Mutating a minibinder against TBC1 domain family member 13

The target is TBC1 domain family member 13, with this sequence: MIIKPGSEVKSEETVSDHPLNPNPDSEWCVYFKDNEKLLQIDKDCRRLYPELEFFQKATRFPCERLTNTENGIGALRKRVENCYLESHTVSRSRLGVTKMDTTRHKTGDSRPFHTLGESEEAHWEVVERMLFIYAKLNPGIQYVQGMNELLGPLYFTMASDPNLEWAQHAEADSFYCFTSLMAEVRDNFIKSLDDSICGIGGNMHILMSSLRDSDPAVHQHLLSQHIKPEFFAFRWITLLLSQEFELPDVLRLWDSLFSDSQRFGFLVDVCCAMIRLVRRNVLKNDFASNMKLLQNYPPSTSIEEVIRAAIKSRKP

The starting minibinder is: MEFDDFLLFLASALKALIKKNPNDEEKKEANEIIEEFRKSPRSSDRPEMRKIFREMIIAIFILLISS

Co-folded model of the target and the binder:
């Protein structure tokens, strides 16, 4: 006869599912982690390509299930607003009554939380939805800042298609393309792989090796100044150069990148070409000027020249 | 991943979310989308599958946000 000594432990387990419980798998911990991710996604999506009006405009294809009830887009908008307010007042709310001004954004931005009506969806809100779904369906990576800069150009291209038969499917098409792209580049977003050959550190090593082989003078100059690729190329590689050029040039580069058989090897070739195209300045500049140059790469640089230089540097 | 295989992945994810959701109305709506996916002729109706794809994305979102 076997006695179950643990049958009385059940009363203590019911206490473990409280909001103050540090258990990472509790429903409260999941809820708070989801809110942290949603808050970050919202901040990133509101700032997508602010020089374009596109992301702030209403889509011509709003989701009717989300746009006309409290349980749809209004519920999402309210949850996001509460995330902003809770990030400011959580500790005080637990200690006492705290007044909140729900009519104003807590980040110092005087704009309303949402500028569109309840029957409309902004293009950035469509991107936000997709990123949250991605994060929840891919728990090994979730959401990392910068994923918005990968999805944004994909969605823009598809949603701005003049053929409405294609544009109406932009959400589905861009989500599929984004998920496929992430399967190829996710190692760059995984911190535990930063020092491996398949992670971001491996790509930065290949970049500097290529530079050493093709332009030893520039390579030695950067080395003598203690300029490491992590100081500028982390952003270049993880975001596929999307922050280094204006959107039309980014789209032109991505067309060449994605059609190339050595896709992300070509990306490193492009990065190397970018450094070599400014070699005269690199060789003349001190440390501070070179850091400025590489961290604020001249957006007026011809993207066609960069692509040609990258192709030319490949072995025939 | 092929588009059809990705749709199967989304359908599986949606089914898993339905099992966890206590709201009967949201489960009913999500199950209707899964049934529409099952009824669609996979070999011949690609344009309709893109519409179903978006409906799956939205159903997944609703179940995730309603937690």
């Amino acid at each position: 006869m076997i006695i179950k000594p643990g049958s009385e432990v059940k009363s203590e387990e019911t206490v473990s599912d409280h909001p103050l419980n540090p258990n990472p798998d509790s429903e409260w911990c999941v809820y708070f982690k989801d809110n942290e991710k949603l808050l970050q996604i919202d901040k990133d999506c509101r700032r997508l390509y602010p020089e374009l009006e596109f992301f702030q405009k209403a889509t011509r294809f709003p989701c009717e299930r989300l746009t006309n009830t409290e349980n749809g887009i209004g519920a999402l908008r309210k949850r996001v607003e509460n995330c902003y307010l809770e990030s400011h007042t959580v500790s005080r709310s637990r200690l006492g009554v705290t007044k909140m001004d729900t009519t104003r954004h807590k980040t110092g931005d005087s704009r309303p939380f949402h500028t569109l009506g309840e029957s409309e969806e902004a293009h950035w809100e469509v991107v936000e939805r997709m990123l949250f779904i991605y994060a929840k369906l891919n728990p090994g990576i979730q959401y990392v800042q910068g994923m918005n800069e990968l999805l944004g150009p994909l969605y823009f291209t598809m949603a701005s298609d003049p053929n409405l038969e294609w544009a109406q499917h932009a959400e589905a098409d861009s989500f599929y393309c984004f998920t496929s792209l992430m399967a190829e580049v996710r190692d760059n977003f995984i911190k535990s792989l930063d020092d491996s050959i398949c992670g971001i550190g491996g790509n930065m090593h290949i970049l500097m090796s290529s530079l050493r082989d093709s332009d030893p003078a520039v390579h030695q100059h950067l080395l003598s100044q203690h300029i490491k690729p992590e100081f500028f190329a982390f952003r270049w590689i993880t975001l596929l150069l999307s922050q280094e050029f204006e959107l039309p040039d980014v789209l032109r580069l991505w067309d060449s990148l994605f059609s190339d058989s050595q896709r992300f090897g070509f990306l490193v070739d492009v990065c190397c070409a970018m450094i070599r195209l400014v070699r005269r300045n690199v060789l003349k500049n001190d440390f501070a000027s070179n850091m400025k140059l590489l961290q604020n790469y001249p957006p007026s640089t011809s993207i066609e020249e960069v692509i040609r230089a990258a192709i030319k540097s490949r072995k025939p | 991943m092929e588009f059809d295989d990705f749709l199967l992945f989304l359908a599986s994810a949606l089914k898993a979310l339905i099992k966890k959701n206590p709201n009967d109305e949201e489960k009913k709506e999500a199950n209707e989308i899964i049934e529409e996916f099952r009824k669609s002729p996979r070999s011949s109706d690609r344009p309709e599958m893109r519409k179903i794809f978006r409906e799956m994305i939205i159903a997944i979102f609703i179940l995730l946000i309603s937690s």

Every structure and outcome here comes from a computer prediction, not from an experiment.

The first round pairs Phe6Leu with Ile62Val, and is predicted to leave the complex about as stable as before. In the binder's first helix, Leu6 still lies against the target's Tyr176 and Thr179 but no longer reaches Phe175. In the third helix, Val62 only grazes the target's Leu66, where isoleucine sits firmly. These slightly smaller hydrophobic side chains seem tolerable, but the starting sequence remains the working design.

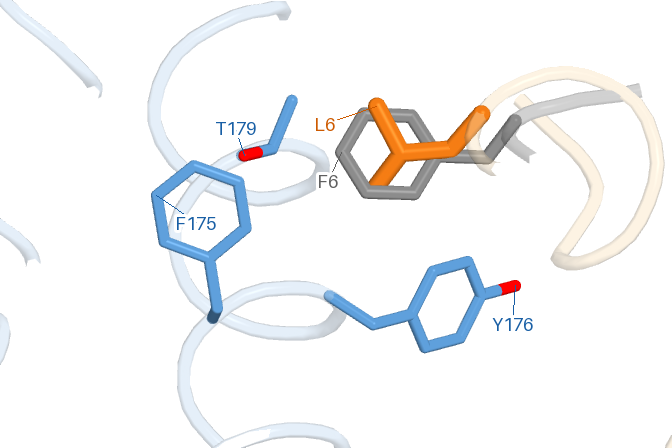
Phe6Leu beside the target's Phe175, Tyr176 and Thr179, with the old side chain in gray, the new one in orange and target residues in blue. The close-ups each come from a single predicted structure, whose polar contacts are dashed; some don't hold up in repeat predictions, and the text doesn't count them.

With Arg54Gln, in the third helix, the predicted association seems to hold. Arginine forms a salt bridge with the target's Glu171 and a hydrogen bond to the backbone of its Phe61, but also lies near the like-charged Arg129. Neutral glutamine instead hydrogen bonds to Glu171 and the Ala172 backbone. Losing an attraction and a repulsion together may even out, and Arg54 stays.

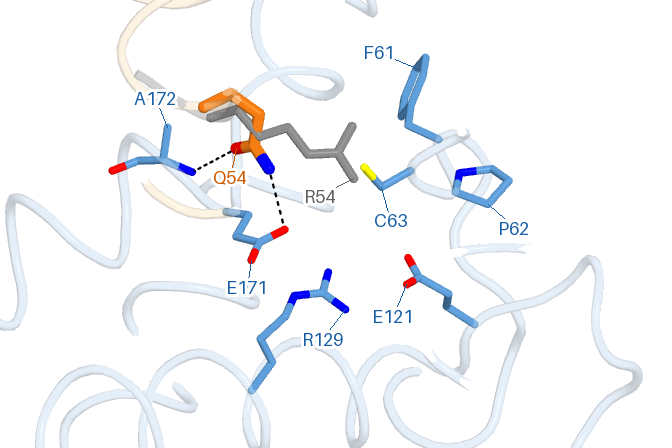
Arg54Gln with the target's Phe61, Cys63, Arg129, Glu171 and Ala172.

Next comes Phe53Trp, and modelled binding is essentially unaffected. Phenylalanine nestles against the target's Ala172, Phe175 and Tyr176. Tryptophan gives up both aromatic neighbors, keeps Ala172 and donates a hydrogen bond to its backbone. That bond, with new target contacts from the binder's Met1 and Ala13, may offset the loss. The mutation is not kept.

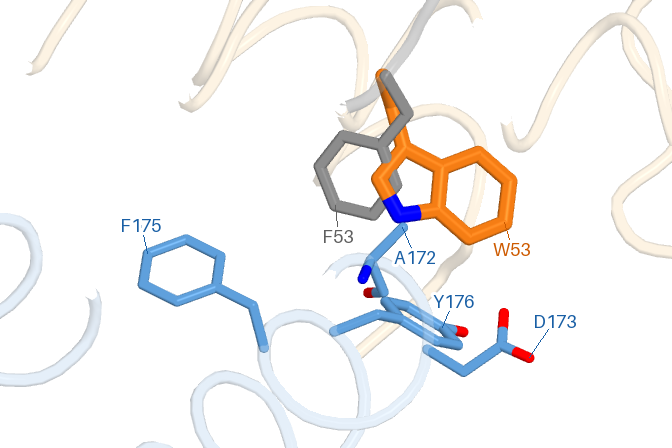
Phe53Trp among the target's Ala172, Asp173, Phe175 and Tyr176.

Following Glu29Asp and Lys51Tyr, the target is expected to be bound about as well as by the working design. Asp29, in the second helix, preserves the salt bridge to the target's Arg65. Lys51 only brushes the target's His169, and tyrosine finds no lasting partner. The binder's Arg54 also loses its salt bridge and backbone hydrogen bond, along with its closeness to the target's Arg129. Neither mutation goes forward.

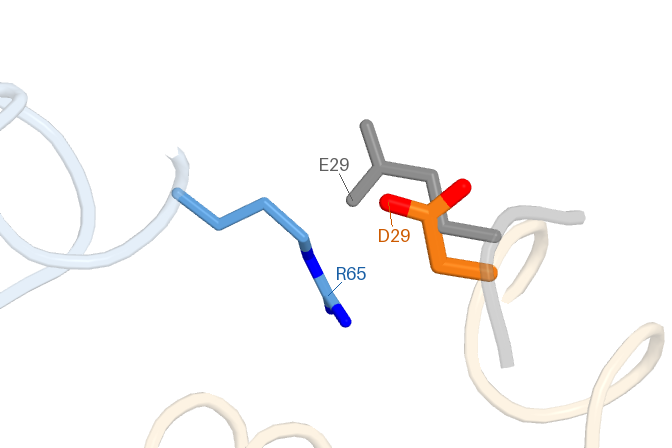
Glu29Asp next to the target's Arg65.

Ile65Met makes for a tighter binder in the prediction. Near the end of the third helix, isoleucine hardly reaches the target's Leu76, Arg79 and Phe132, whereas methionine settles against Asn71, Ala75, Leu76 and Arg79. Its longer, unbranched side chain probably fills space that isoleucine leaves open. Met65 joins the working design.

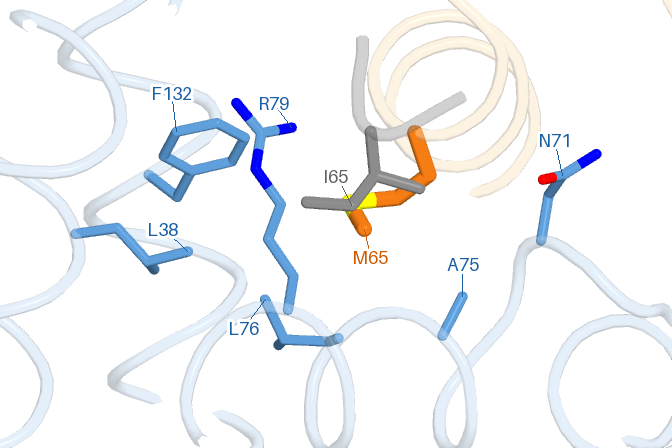
Ile65Met with the target's Asn71, Ala75, Leu76, Arg79 and Phe132.

For Glu2Pro with Ile62Leu, the computed verdict on binding is steady. Residue 2, in the binder's opening loop, only skims the target's Tyr176 in either form. Leu62 keeps the target's Leu66 and trades Thr69 for Arg65, while the binder's Glu26 loses a hydrogen bond to Asn71. Position 62 appears to accept several aliphatic shapes. The working design is unchanged.

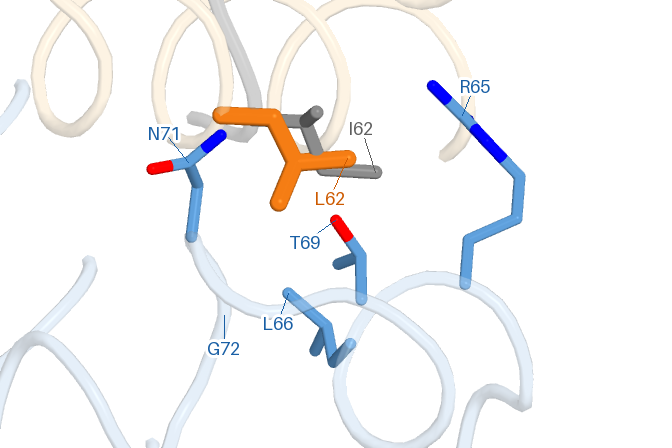
Ile62Leu near the target's Arg65, Leu66, Thr69 and Asn71.

Glu29Ile is predicted to stabilize the complex. It removes the salt bridge with the target's Arg65, and isoleucine rests against that same arginine instead. This can make sense, since arginine has a hydrocarbon stem to pack against, and an exposed salt bridge competes with water. The earlier aspartate keeps the bridge with no evident benefit, so nonpolar contact may be worth more here. Ile29 is carried forward.

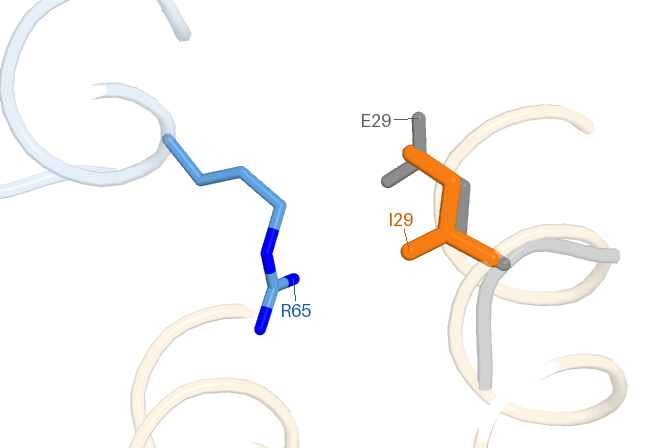
Glu29Ile against the target's Arg65.

With Ile57Leu and Ser67Met, the modelled association seems to improve. In the third helix, Leu57 keeps the target's Phe175 and exchanges contact with charged Glu171 for hydrophobic Ile133, plausibly a better match. Residue 67, at the binder's tail, has no consistent target contact before or after. The contacts point toward leucine, but the mutations are not tried separately, so neither can claim the gain. Both enter the working design.

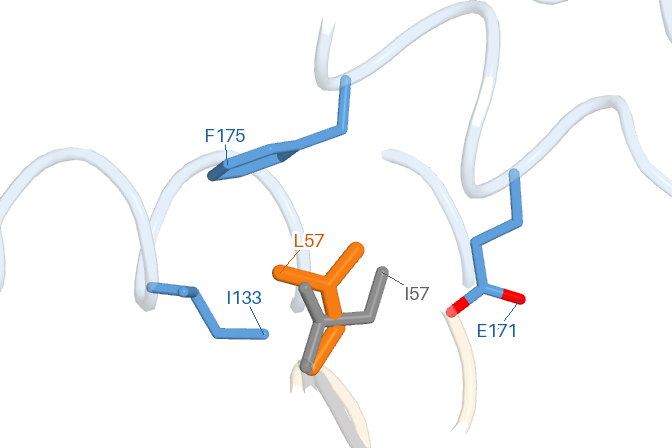
Ile57Leu with the target's Ile133, Glu171 and Phe175.

Here the mutation is Asn21Ser, and computed binding is about the same. Both residues are small and polar, and neither engages the target from this binder loop. The binder's Glu26 picks up a contact with the target's Asn71, to no clear effect. Asn21 stays.

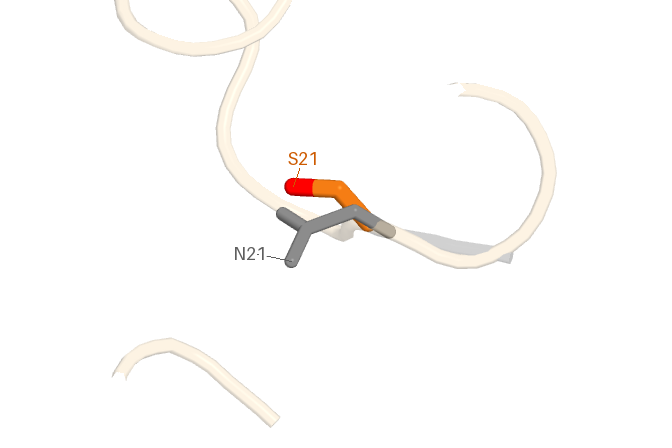
Asn21Ser, with no target residue close enough to draw.

Following Phe3Ile and Phe6His, the target is expected to be bound less well than by the working design. Phe3 leans on the target's Tyr176 and hydrogen bonds to it through the binder's backbone, whereas Ile3 is left almost out of touch. His6 retains Tyr176 and Thr179 but loses Phe175, and the binder's Ile29 slips off Arg65. Leu6 also loses Phe175 without apparent cost, so histidine's polarity or the loosened grip at position 3 is a likelier cause, though the two cannot be separated. Both phenylalanines stay.

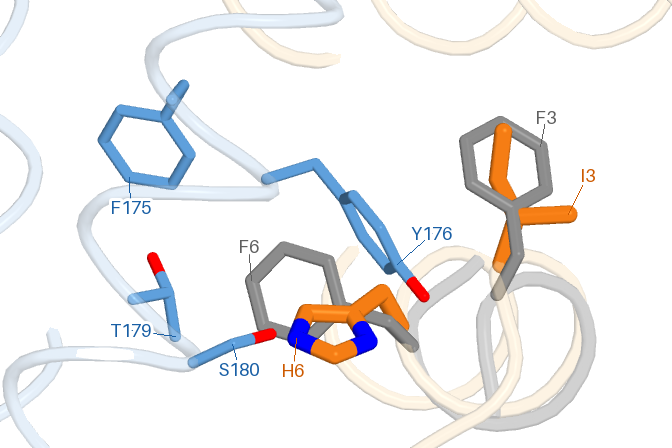
Phe3Ile and Phe6His beside the target's Phe175, Tyr176, Thr179 and Ser180.

Phe9Trp likely leaves the binder neither tighter nor looser in the prediction. Either ring extends from the first helix onto the target's Leu137, and the binder's Ile60 now also meets Ile133. There seems to be room for the larger ring but little reward for it, and Phe9 is retained.

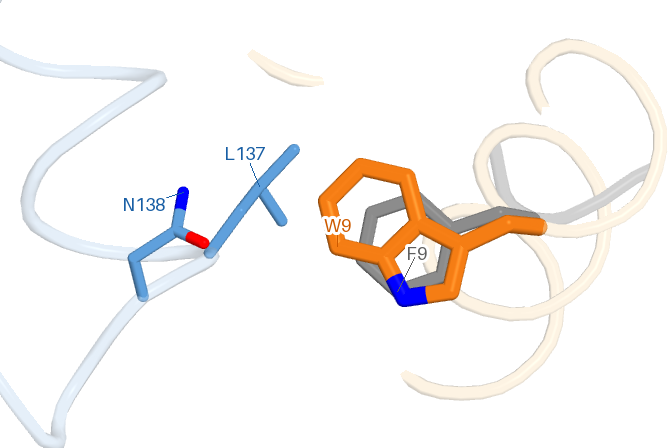
Phe9Trp by the target's Leu137 and Asn138.

For Met65Ser, the computed verdict is that binding worsens. Small, polar serine gives up methionine's packing with the target's Ala75, Leu76 and Arg79, and scarcely reaches Asn71. The binder's Glu26 and Ile62 also lose hold of the target's Thr69. Emptying this site probably loosens its surroundings too, and the working design keeps Met65.

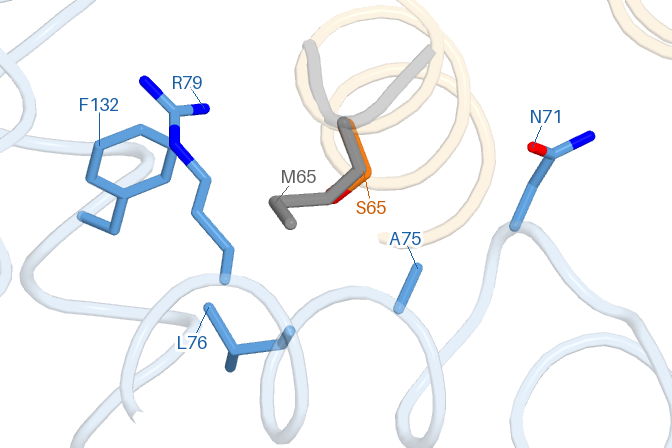
Met65Ser with the target's Asn71, Ala75, Leu76 and Arg79.

Met65Val is predicted to destabilize the complex. Valine still touches the target's Ala75 and Leu76, and its backbone hydrogen bonds to Arg79, but the packing on Asn71 and Arg79 is gone, as is the contact between the binder's Ile62 and Thr69. Valine and the original isoleucine both branch close to the backbone and both trail methionine, which suggests that this site needs reach as well as hydrophobicity. The mutation is dropped.

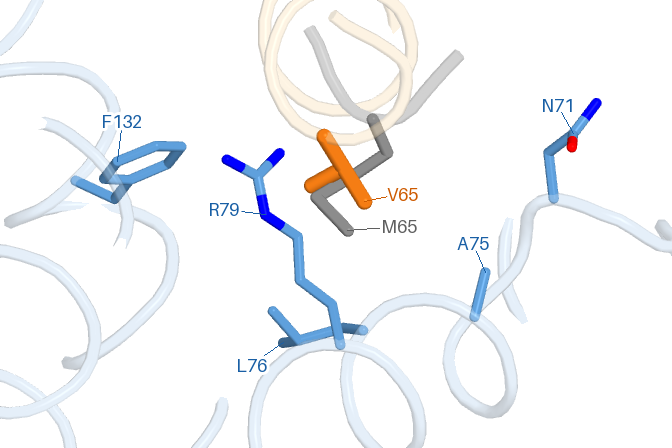
Met65Val with the target's Asn71, Ala75, Leu76 and Arg79.

With Phe3Tyr, the modelled association appears to hold. Tyrosine preserves both the packing and the backbone hydrogen bond with the target's Tyr176, and its hydroxyl adds no new contact. Either ring seems to serve, and Phe3 remains.

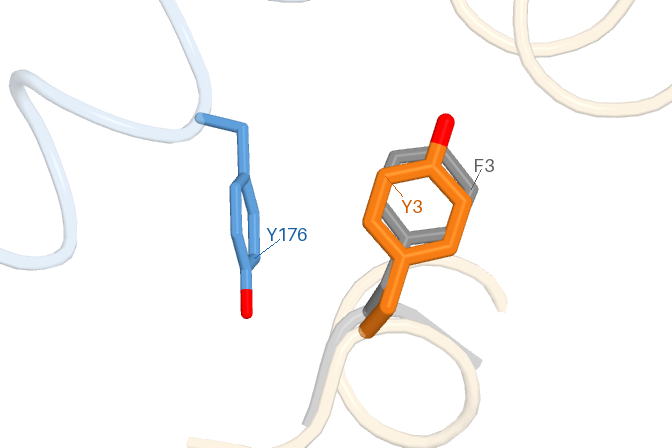
Phe3Tyr next to the target's Tyr176.

This round examines Phe61Gln in the binder, which diminishes predicted binding. From the third helix, phenylalanine fits among the target's Leu66, Gly72, Leu76, Arg129, Phe132 and Ile133. Glutamine holds on to Arg129 alone. The binder's Ile60 and Met65 pick up Ile133 and Phe132, but that apparently cannot make up for replacing a ring with a polar amide in a largely hydrophobic pocket. Phe61 stays.

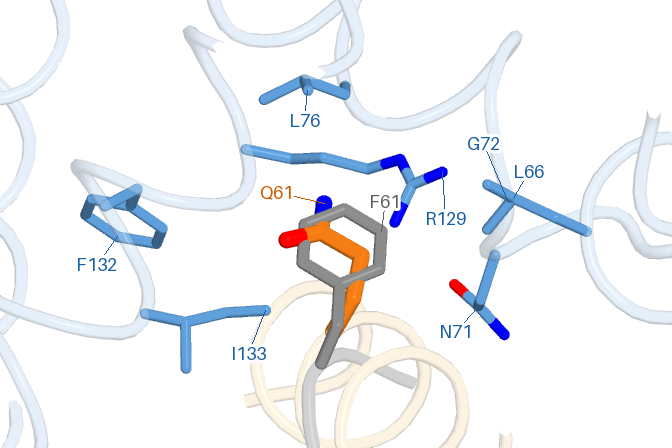
Phe61Gln among the target's Leu66, Gly72, Leu76, Arg129, Phe132 and Ile133.

Following Ile58Glu and Met65Val, the target is expected to be bound far less well than by the working design. Ile58, in the third helix, lies against the target's Cys63 and Leu66. Glutamate keeps Cys63 and forms a salt bridge with Arg65, but abandons Leu66. Val65 again covers less than methionine, now missing Ala75 too, and the binder's Glu26 and Ile62 lose the target's Thr69. Valine alone causes a smaller setback, so glutamate probably adds to the damage, perhaps by bringing a charge to a nonpolar surface. Neither is kept.

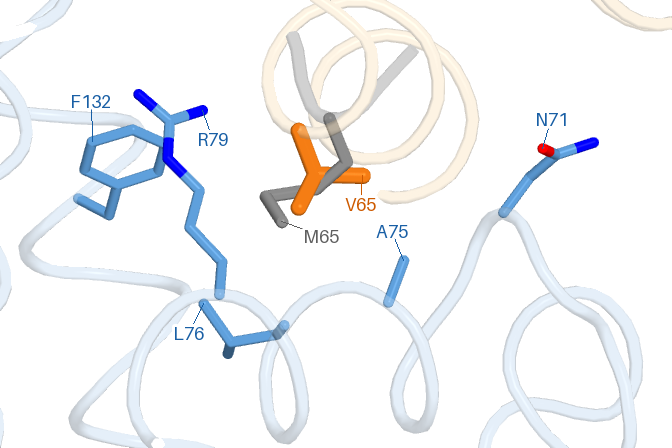
Met65Val beside the target's Asn71, Ala75, Leu76, Arg79 and Phe132.

The best design overall carries Glu29Ile, Ile57Leu, Ile65Met and Ser67Met, and is predicted to bind far better than the start, with a confidently modelled interface. Its sequence is: MEFDDFLLFLASALKALIKKNPNDEEKKIANEIIEEFRKSPRSSDRPEMRKIFREMLIAIFILLMSM

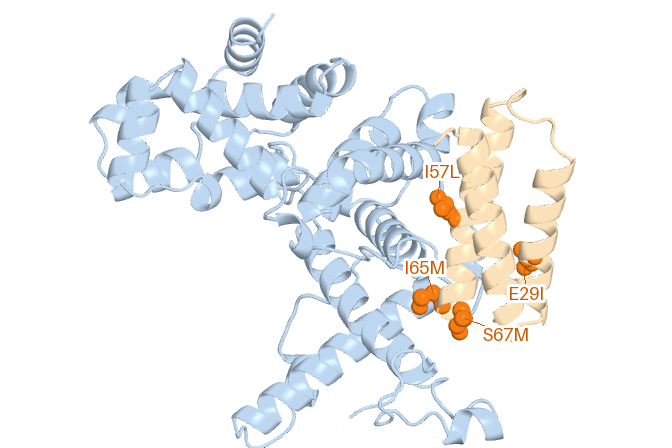
The whole final complex, with the target in pale blue, the binder in pale orange and the side chains that differ from the start as orange spheres.

For this target, the predictions favor a mostly hydrophobic face on the binder's third helix. They favor phenylalanine at 61, in the pocket around the target's Leu66, Leu76, Phe132 and Ile133, and a long, flexible methionine at 65, reaching toward Ala75 and Arg79. Aliphatic residues at 57, 58 and 62 complete that face, while isoleucine at 29 does better than glutamate against the target's Arg65.

A second patch, around the target's Phe175 and Tyr176, is served by aromatic rings at binder positions 3 and 53 and phenylalanine or leucine at 6, with another ring at 9 covering Leu137. Binder position 54 accepts arginine or glutamine, and bigger rings at 9 or 53 bring no predicted gain. The predictions argue against short or branched residues at 65, glutamine at 61, replacing the rings at 3 and 6 together with isoleucine and histidine, and probably against trading hydrophobic packing at 58 for a salt bridge.